Designing a nanobody against Protease II

The target is Protease II from Enterobacteriaceae, possibly a single domain of it: MGGMAITPDNTIMALAEDFLSRRQYGIRFRNLETGNWYPELLDNVEPSFVWANDSWTFYYVRKHPVTLLPYQVWRHAIGTPASQDKLIYEKKTIPITSACIKRPRSTM

The starting nanobody, numbered sequentially along its chain like the target: QVQLVESGGGLVQAGGSLRLSCAASGATSIGIVDTWFRQAPGKEREFVAAVESIGGDTTYLPSVKGRFTISRDNAKNTVYLQMSSLKPEDTAVYYCGGIYLDYDDYGALEAYWGQGTQVTVSS

Computed backbone of the complex, before any changes:
């Protein structure tokens, strides 16, 4: 299960694929004019994303590594390393550090 | 669901100023990018300006840079386009649009558009 989005000018395809069976999607980009793939990979993403109207700027959602809920929106410029992506929005969350220590479920 | 409503359009003489507003409703959604577009009769829709709602980065169509200013009031969930030194060629229907994180749909990132407001600049 994944997703696909094509730029408004129909030149670039974003493809979200589940590379691991843990529903941890990665996004890759393909130049539809040349057929070549761009080298960058956006990992740990939701398959929910939007192209900007300039056909070069891409907005995507990352999941919180513990809760697996969407919590960040990032901006990516096509053809640049993912390490240069800009954090645009981060949801304020209650720290759930105790959530990493599972309490035994009391039997009902 | 986000609804975007533009206001502030009208008739103005060349050299004049107008301020357009775009109010967003849908309290469960977070604005990521706000954008203004325009469409003149017989022409394709044209990008005018965009602002990233939290980071504040802006982008402008070169022909309006220095004359138009996009801004956002996060408390009012409203985007503004301050237009000055208006020219007859700025005559168009102006649309606001936006990219929103919609928590009603499990954090889906979606684009929304308004109905438009007419700006007419007389010579």
């Amino acid at each position: 299960m994944g997703g696909m989005a094509i730029t408004p000018d129909n030149t670039i395809m974003a493809l979200a694929e589940d590379f691991l069976s843990r529903r941890q999607y990665g996004i890759r980009f393909r130049n539809l004019e040349t057929g070549n793939w761009y080298p960058e990979l956006l990992d740990n993403v939701e398959p929910s994303f939007v192209w900007a109207n300039d056909s070069w700027t891409f907005y995507y959602v990352r999941k919180h590594p513990v809760t697996l809920l969407p919590y960040q929106v990032w901006r990516h410029a096509i053809g640049t390393p993912a390490s240069q992506d800009k954090l645009i929005y981060e949801k304020k969350t209650i720290p759930i550090t105790s959530a990493c220590i599972k309490r035994p479920r009391s039997t009902m | 669901q986000v609804q975007l409503v533009e206001s502030g359009g009208g008739l103005v003489q060349a050299g004049g100023s107008l301020r357009l507003s775009c109010a967003a409703s849908g309290a469960t959604s977070i604005g990521i990018v706000d954008t203004w577009f325009r469409q003149a009769p017989g022409k394709e829709r044209e990008f005018v300006a965009a602002v990233e709602s939290i980071g504040g980065d802006t982008t402008y169509l070169p022909s309006v840079k220095g004359r138009f200013t996009i801004s956002r009031d996060n408390a009012k969930n409203t985007v503004y386009l301050q237009m000055s030194s208006l020219k007859p060629e700025d005559t168009a229907v102006y649309y606001c649009g936006g990219i929103y994180l919609d928590y009603d749909d499990y954090g889906a990132l979606e684009a929304y558009w308004g109905q438009g407001t007419q700006v007419t600049v007389s010579s």

All structures and outcomes here come from a predictive model, and no binding has been measured.

What happens with tyrosine in place of both Gly107 and Leu109 in the nanobody's CDR3? Predicted binding is weaker than for the starting sequence, and the model cannot place the binder reliably. Leu109 lies against the target's Phe49, Val50, Tyr59, Tyr60, Val61 and Val73, a largely hydrophobic patch that may not accommodate a bulky ring.

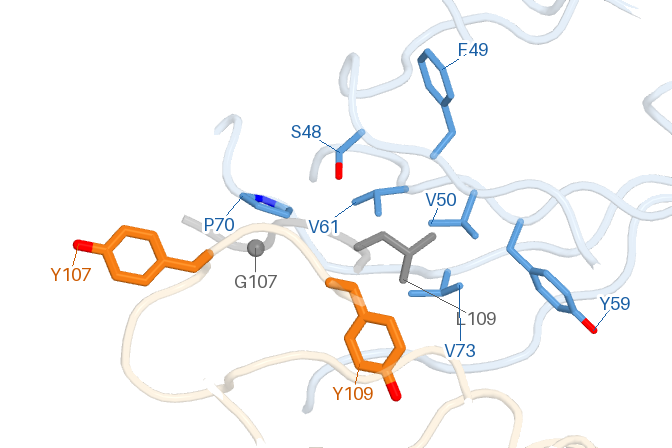
Tyrosines in place of Gly107 and Leu109, overlaid on the earlier pose near target Val50, Tyr59 and Pro70, with old side chains gray, new ones orange and target residues blue. In every panel, a dashed line is a polar contact in that particular model; only those that persist from model to model count as bonds in the text.

What about phenylalanine in place of Leu101 and glutamate in place of Leu109? This design also underperforms in silico, with no dependable pose. Both CDR3 leucines touch the target's Val73, and burying a charge there is probably costly, though the phenylalanine may contribute.

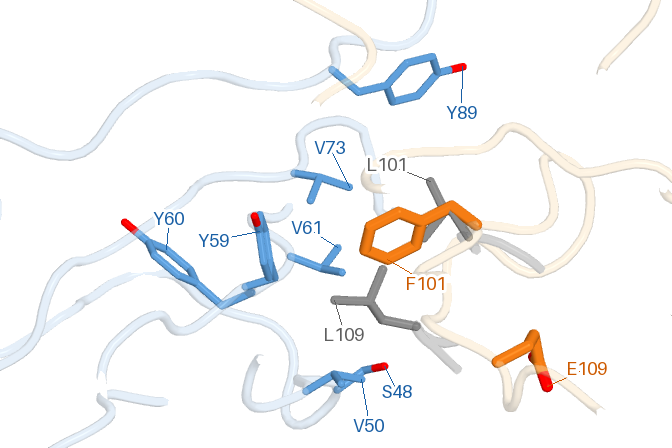
Phenylalanine in place of Leu101 and glutamate in place of Leu109, overlaid on the earlier pose near target Tyr59, Val73 and Tyr89.

How does the binder fare with leucine in place of Ile30 in CDR1 and proline in place of Gly107? The pair is predicted to destabilize the complex, leaving its geometry uncertain. Ile30 rests on the target's Tyr89, while Gly107 only grazes the target. Proline might restrict the loop, but the contacts do not settle the cause.

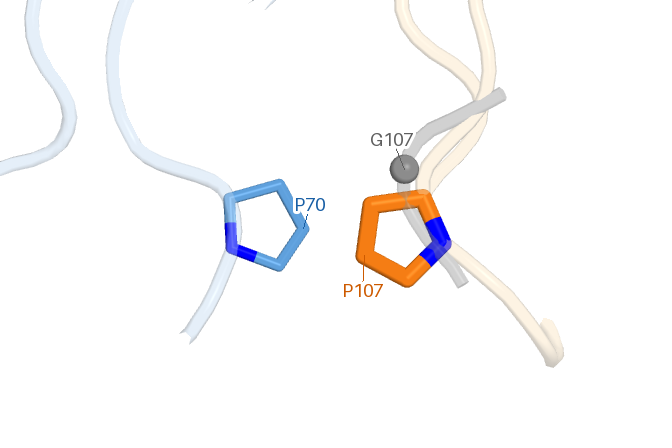
Proline in place of Gly107, near target Pro70.

What follows from aspartate in place of Gly107 and glutamine in place of Ala111? Predicted binding is stronger, and this design becomes the parent sequence. CDR3's Gln111 reaches the target's Val50, where alanine makes no lasting contact, and Asp107 brushes the target's Ser48 and Pro70. The added reach may help, but neither replacement is tested alone.

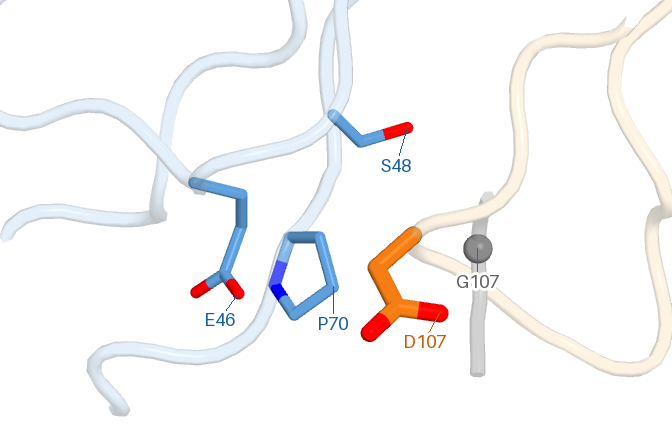
Aspartate in place of Gly107, near target Glu46, Ser48 and Pro70.

What is the effect of leucine in place of Ile99 and proline in place of Leu101? The design greatly underperforms the parent sequence in silico and has no reliable pose. These CDR3 residues cover the target's Val50, Tyr59, Val73 and Tyr89. Shifting a side-chain branch and constraining the backbone could each spoil that fit.

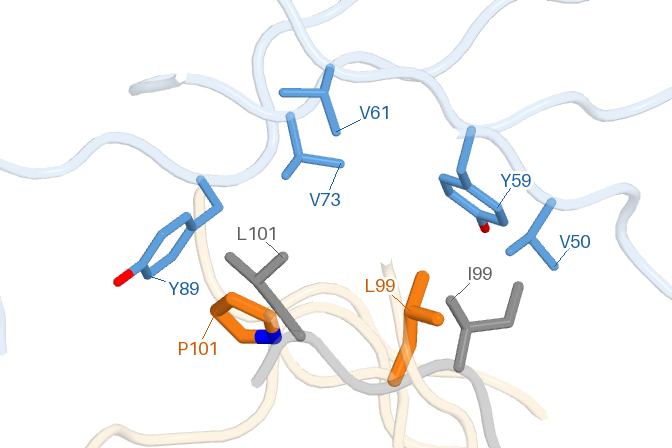
Leucine in place of Ile99 and proline in place of Leu101, near target Val50, Tyr59, Val73 and Tyr89.

And glutamate in place of Ile99, with histidine in place of Tyr106? Predicted binding is much weaker, and no clear arrangement emerges. Tyr106 of CDR3 only skims the target's Pro70, so the likelier problem is a charge where isoleucine meets the target's Val50 and Tyr59.

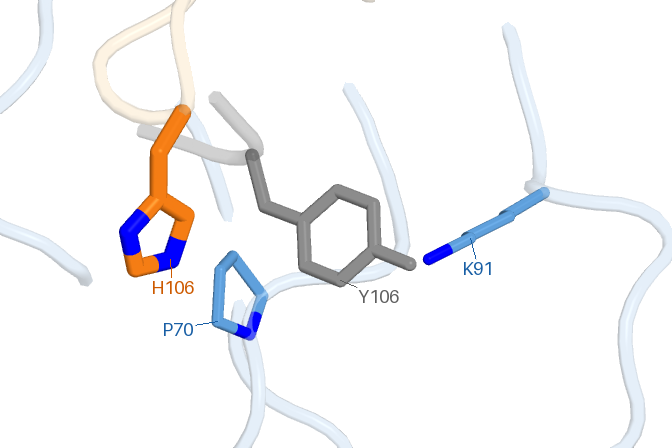
Histidine in place of Tyr106, overlaid on the earlier pose near target Pro70 and Lys91.

What comes of methionine in place of Val33 in CDR1 and leucine in place of Tyr103 in CDR3? The pair is predicted to stabilize the complex greatly, giving a new parent sequence. The longer Met33 keeps valine's contact with the target's Tyr59 and adds Ala52, while Leu103 has less contact with the target's Lys91 than tyrosine does. The binder's Ile32 and Ile54 move from the target's Tyr89 to Ile88, so the gain may reflect a broader resettling.

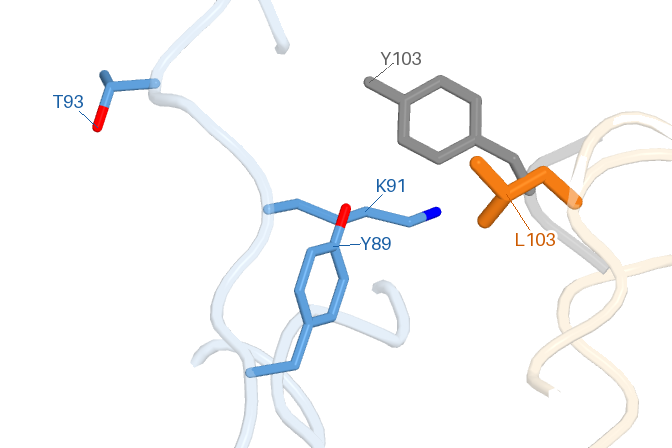
Leucine in place of Tyr103, near target Tyr89, Lys91 and Thr93.

How about leucine in place of Thr35 in CDR1 and valine in place of Ile54 in CDR2? The model finds no trustworthy pose, and predicted binding is far weaker. Valine may fall short of the target's Ile88, which isoleucine touches, and leucine may be ill suited beside the target's polar Asn53.

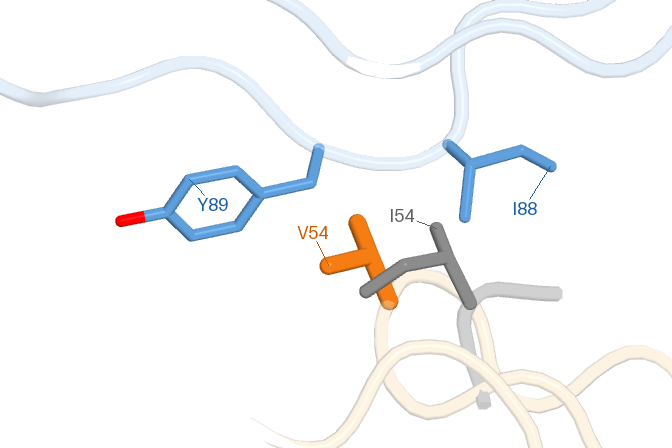
Valine in place of Ile54, near target Ile88 and Tyr89.

What do methionine in place of Leu109 and leucine in place of Gln111 do? They are predicted to destabilize the complex severely, leaving the docking unresolved. The design alters the leucine on the hydrophobic patch and removes a polar group near the target's Asn53, and either could matter.

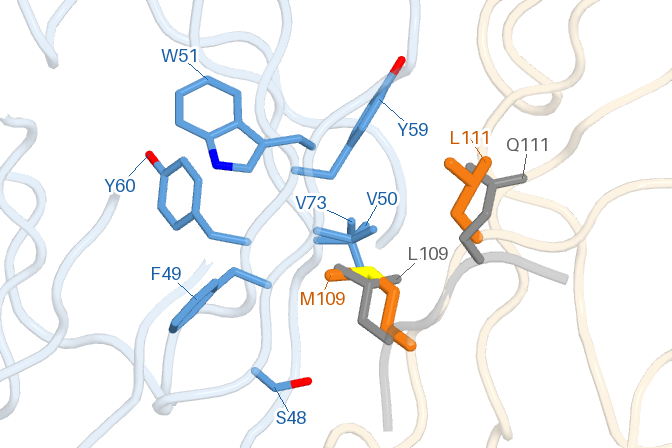
Methionine in place of Leu109 and leucine in place of Gln111, near target Phe49, Val50 and Tyr59.

What happens with glutamate in place of Thr35 and tyrosine in place of Asp107? Predicted binding is about the same, and the parent sequence stays. Glu35 and the binder's Gln111 gain hydrogen bonds to the target's Asn53, while Tyr107 loses the salt bridge that aspartate now makes with the target's Lys91. These effects may cancel. Tyrosine's tolerance here also points toward position 109 as the trouble in the first design.

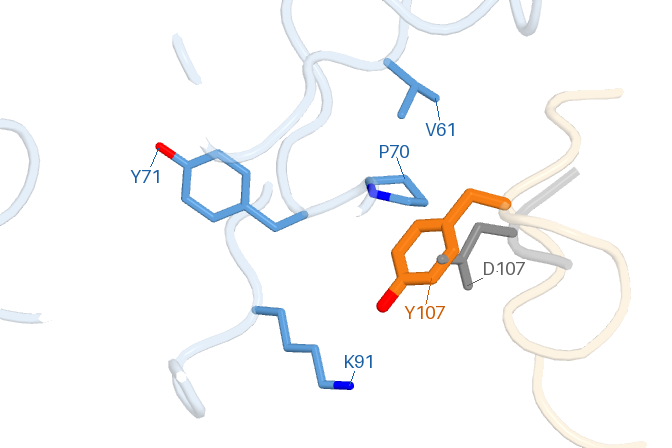
Tyrosine in place of Asp107, near target Pro70, Tyr71 and Lys91.

What about asparagine in place of Gly55 in CDR2, with methionine in place of Leu109? This design underperforms in silico. Met109 gains the target's Phe49 but loses Val61 and the backbone hydrogen bond to Ser48, while Asn55 makes only glancing contact. The binder's Glu52 also loses its salt bridge to the target's Lys86, suggesting a looser fit in both loops.

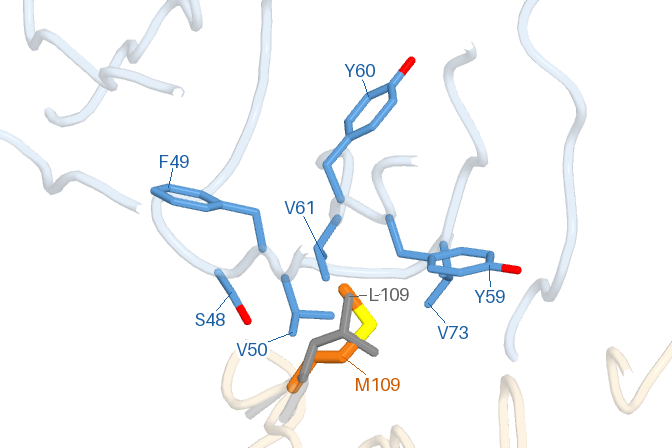
Methionine in place of Leu109, near target Ser48, Phe49 and Val61.

How do serine in place of Asp57 in CDR2 and glycine in place of Asp107 compare? Predicted binding is weaker. Asp57's salt bridges to the target's Arg75 and Lys86 disappear, as does Asp107's to Lys91. These basic residues probably favor acidic partners.

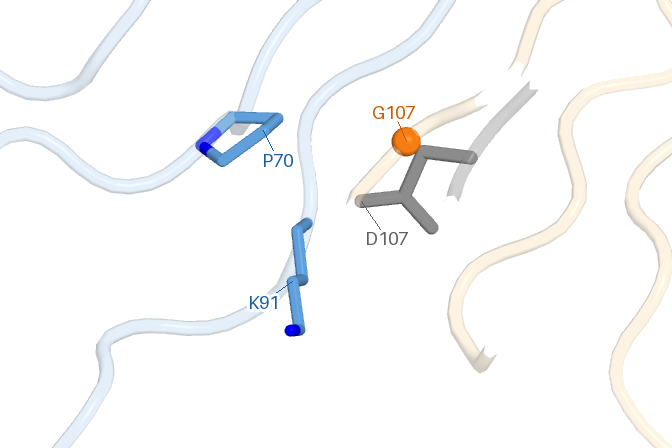
Glycine in place of Asp107, near target Pro70 and Lys91.

What results from valine in place of Ile30 and arginine in place of Ile54? The design outperforms the parent sequence in silico and takes over that role. Val30 retains the contact with the target's Tyr89. Arg54 keeps the target's Ile88, adds Leu87 and forms a backbone hydrogen bond to Lys86, so its length may matter more than its charge.

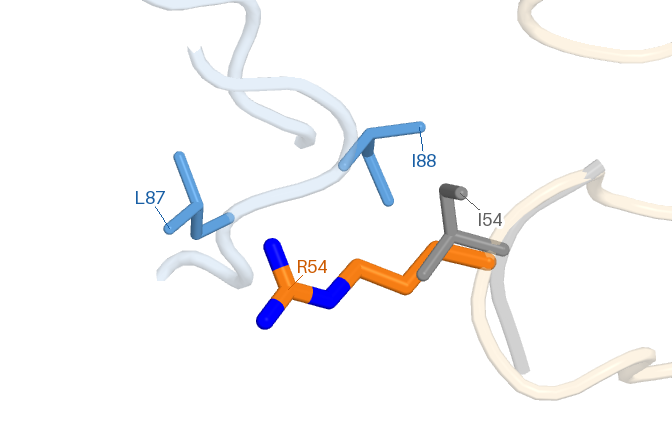
Arginine in place of Ile54, near target Leu87 and Ile88.

What if CDR3 carries valine in place of Leu101 and leucine in place of Ala108? The pair is predicted to destabilize the complex. Val101 keeps leucine's partners, and Leu108 reaches the target's Glu46, Ser48, Val61 and Pro70, where alanine only brushes Ser48. However, the binder's Arg54 and Asp107 lose their backbone hydrogen bonds, so the extra bulk may shift the pose.

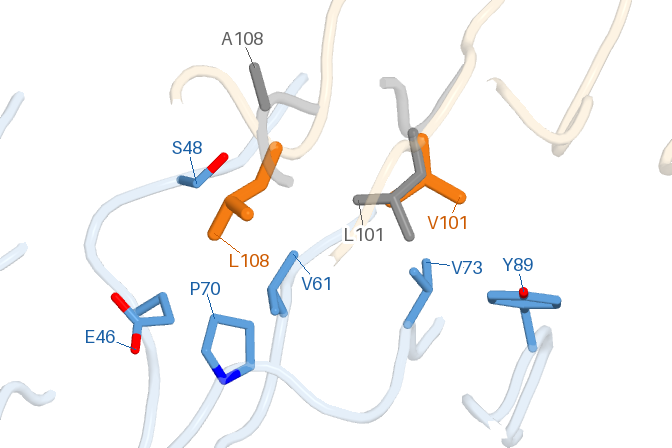
Valine in place of Leu101 and leucine in place of Ala108, near target Ser48, Val61, Val73 and Tyr89.

What is the effect of aspartate in place of Glu52 in CDR2 and glycine in place of Leu103? Predicted binding is much weaker. Asp52 still bonds to the target's Tyr59 and Arg75 but misses Lys86 and Ile88, probably because it is shorter. Gly103 has no steady contact, and the binder's Asp107 loses its salt bridge.

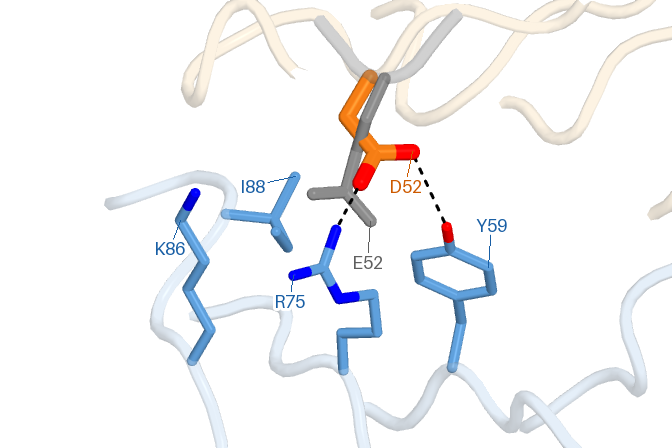
Aspartate in place of Glu52, near target Tyr59, Arg75, Lys86 and Ile88.

And methionine in place of Ser53 in CDR2, with tryptophan in place of Ile99? The design underperforms badly in silico, without a credible pose. Ser53 is only marginally in contact, whereas Ile99 nestles against the target's Val50, Ala52 and Tyr59, where tryptophan may be too large.

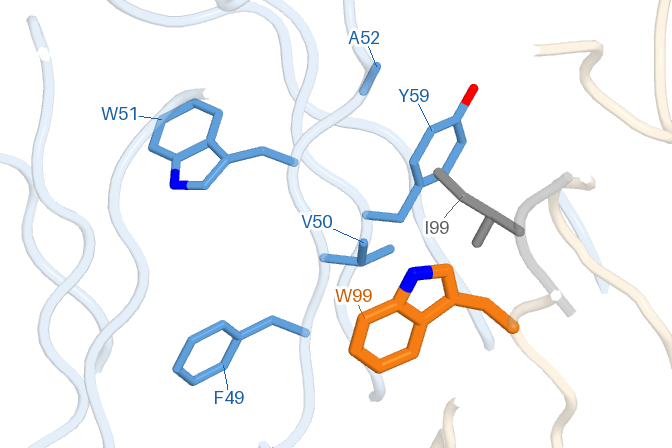
Tryptophan in place of Ile99, near target Val50, Ala52 and Tyr59.

What comes of threonine in place of Ile99 and arginine in place of Leu103? They are predicted to destabilize the complex sharply. The smaller, polar Thr99 keeps only the target's Val50, and Arg103 brings a positive charge close to the target's Lys91. Lost packing and repulsion may both contribute.

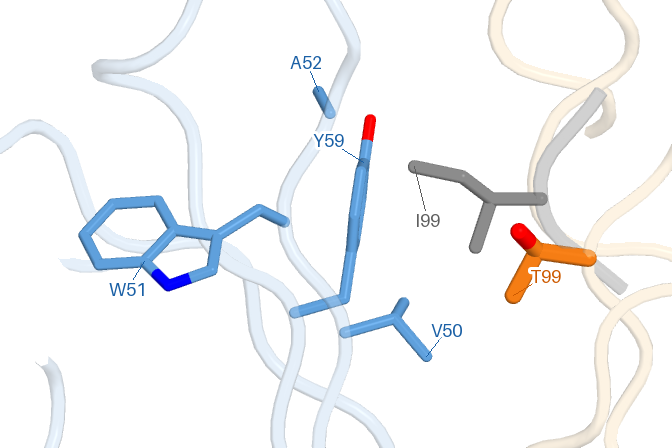
Threonine in place of Ile99, near target Val50, Ala52 and Tyr59.

How does the binder fare with aspartate in place of Leu103 and methionine in place of Leu109? Predicted binding is weaker. Asp103 gains hydrogen bonds to the target's Tyr89 and Lys91, but the backbone bonds from binder positions 107 and 109 to the target's Ser48 vanish. Methionine may cover the patch without holding the loop as leucine does.

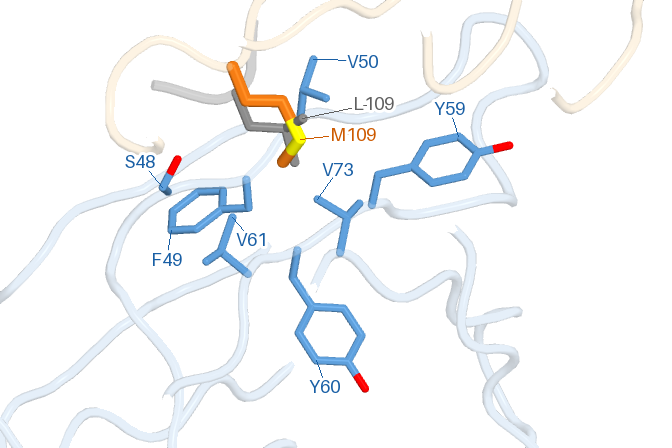
Methionine in place of Leu109, near target Ser48, Phe49 and Tyr59.

What happens with isoleucine in place of Arg54 and phenylalanine in place of Leu101? The design underperforms in silico. Ile54 gives up the target's Leu87 and the bond to Lys86. Phe101 adds the target's Val61 and Lys91, but the binder's Asp107 loses its bond to Ser48, and the added packing apparently does not compensate.

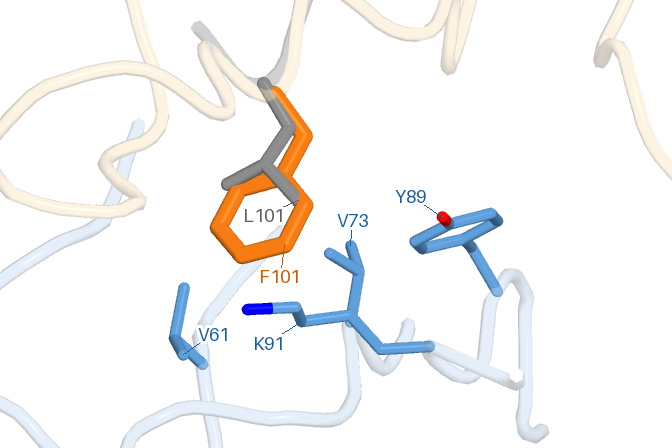
Phenylalanine in place of Leu101, near target Val61, Val73, Tyr89 and Lys91.

The best design overall carries Val30, Met33, Arg54, Leu103, Asp107 and Gln111. It far outperforms the start in silico, with a confidently modelled interface: QVQLVESGGGLVQAGGSLRLSCAASGATSVGIMDTWFRQAPGKEREFVAAVESRGGDTTYLPSVKGRFTISRDNAKNTVYLQMSSLKPEDTAVYYCGGIYLDLDDYDALEQYWGQGTQVTVSS

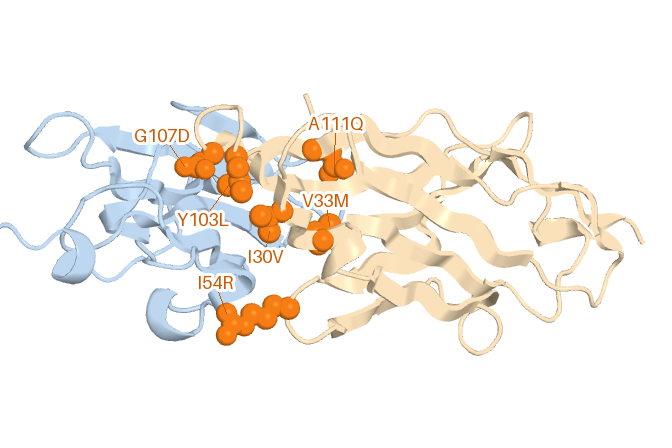
The final complex, with the target pale blue, the binder pale orange and side chains that differ from the start as orange spheres.

So what does this target want from a binder? The predictions favor medium-sized hydrophobic side chains over its strand surface around Val50, Tyr59, Val73 and Tyr89, supplied by the binder's Ile32, Met33, Ile99, Leu101 and Leu109. Every design altering position 99, 101 or 109 underperforms in silico, although each carries a second replacement.

Around that core, the predictions favor the binder's Glu52 and Asp57 facing the target's Arg75 and Lys86, a long side chain at 54 along the target's Leu87 and Ile88, and polar Gln111 near the target's Asn53. Position 107 appears more tolerant, with aspartate able to pair with the target's Lys91. They disfavor charges or large rings in the core, a shorter acid at 52, a positive charge near the target's Lys91, and extra packing that costs backbone hydrogen bonds to the target's Ser48 or Lys86.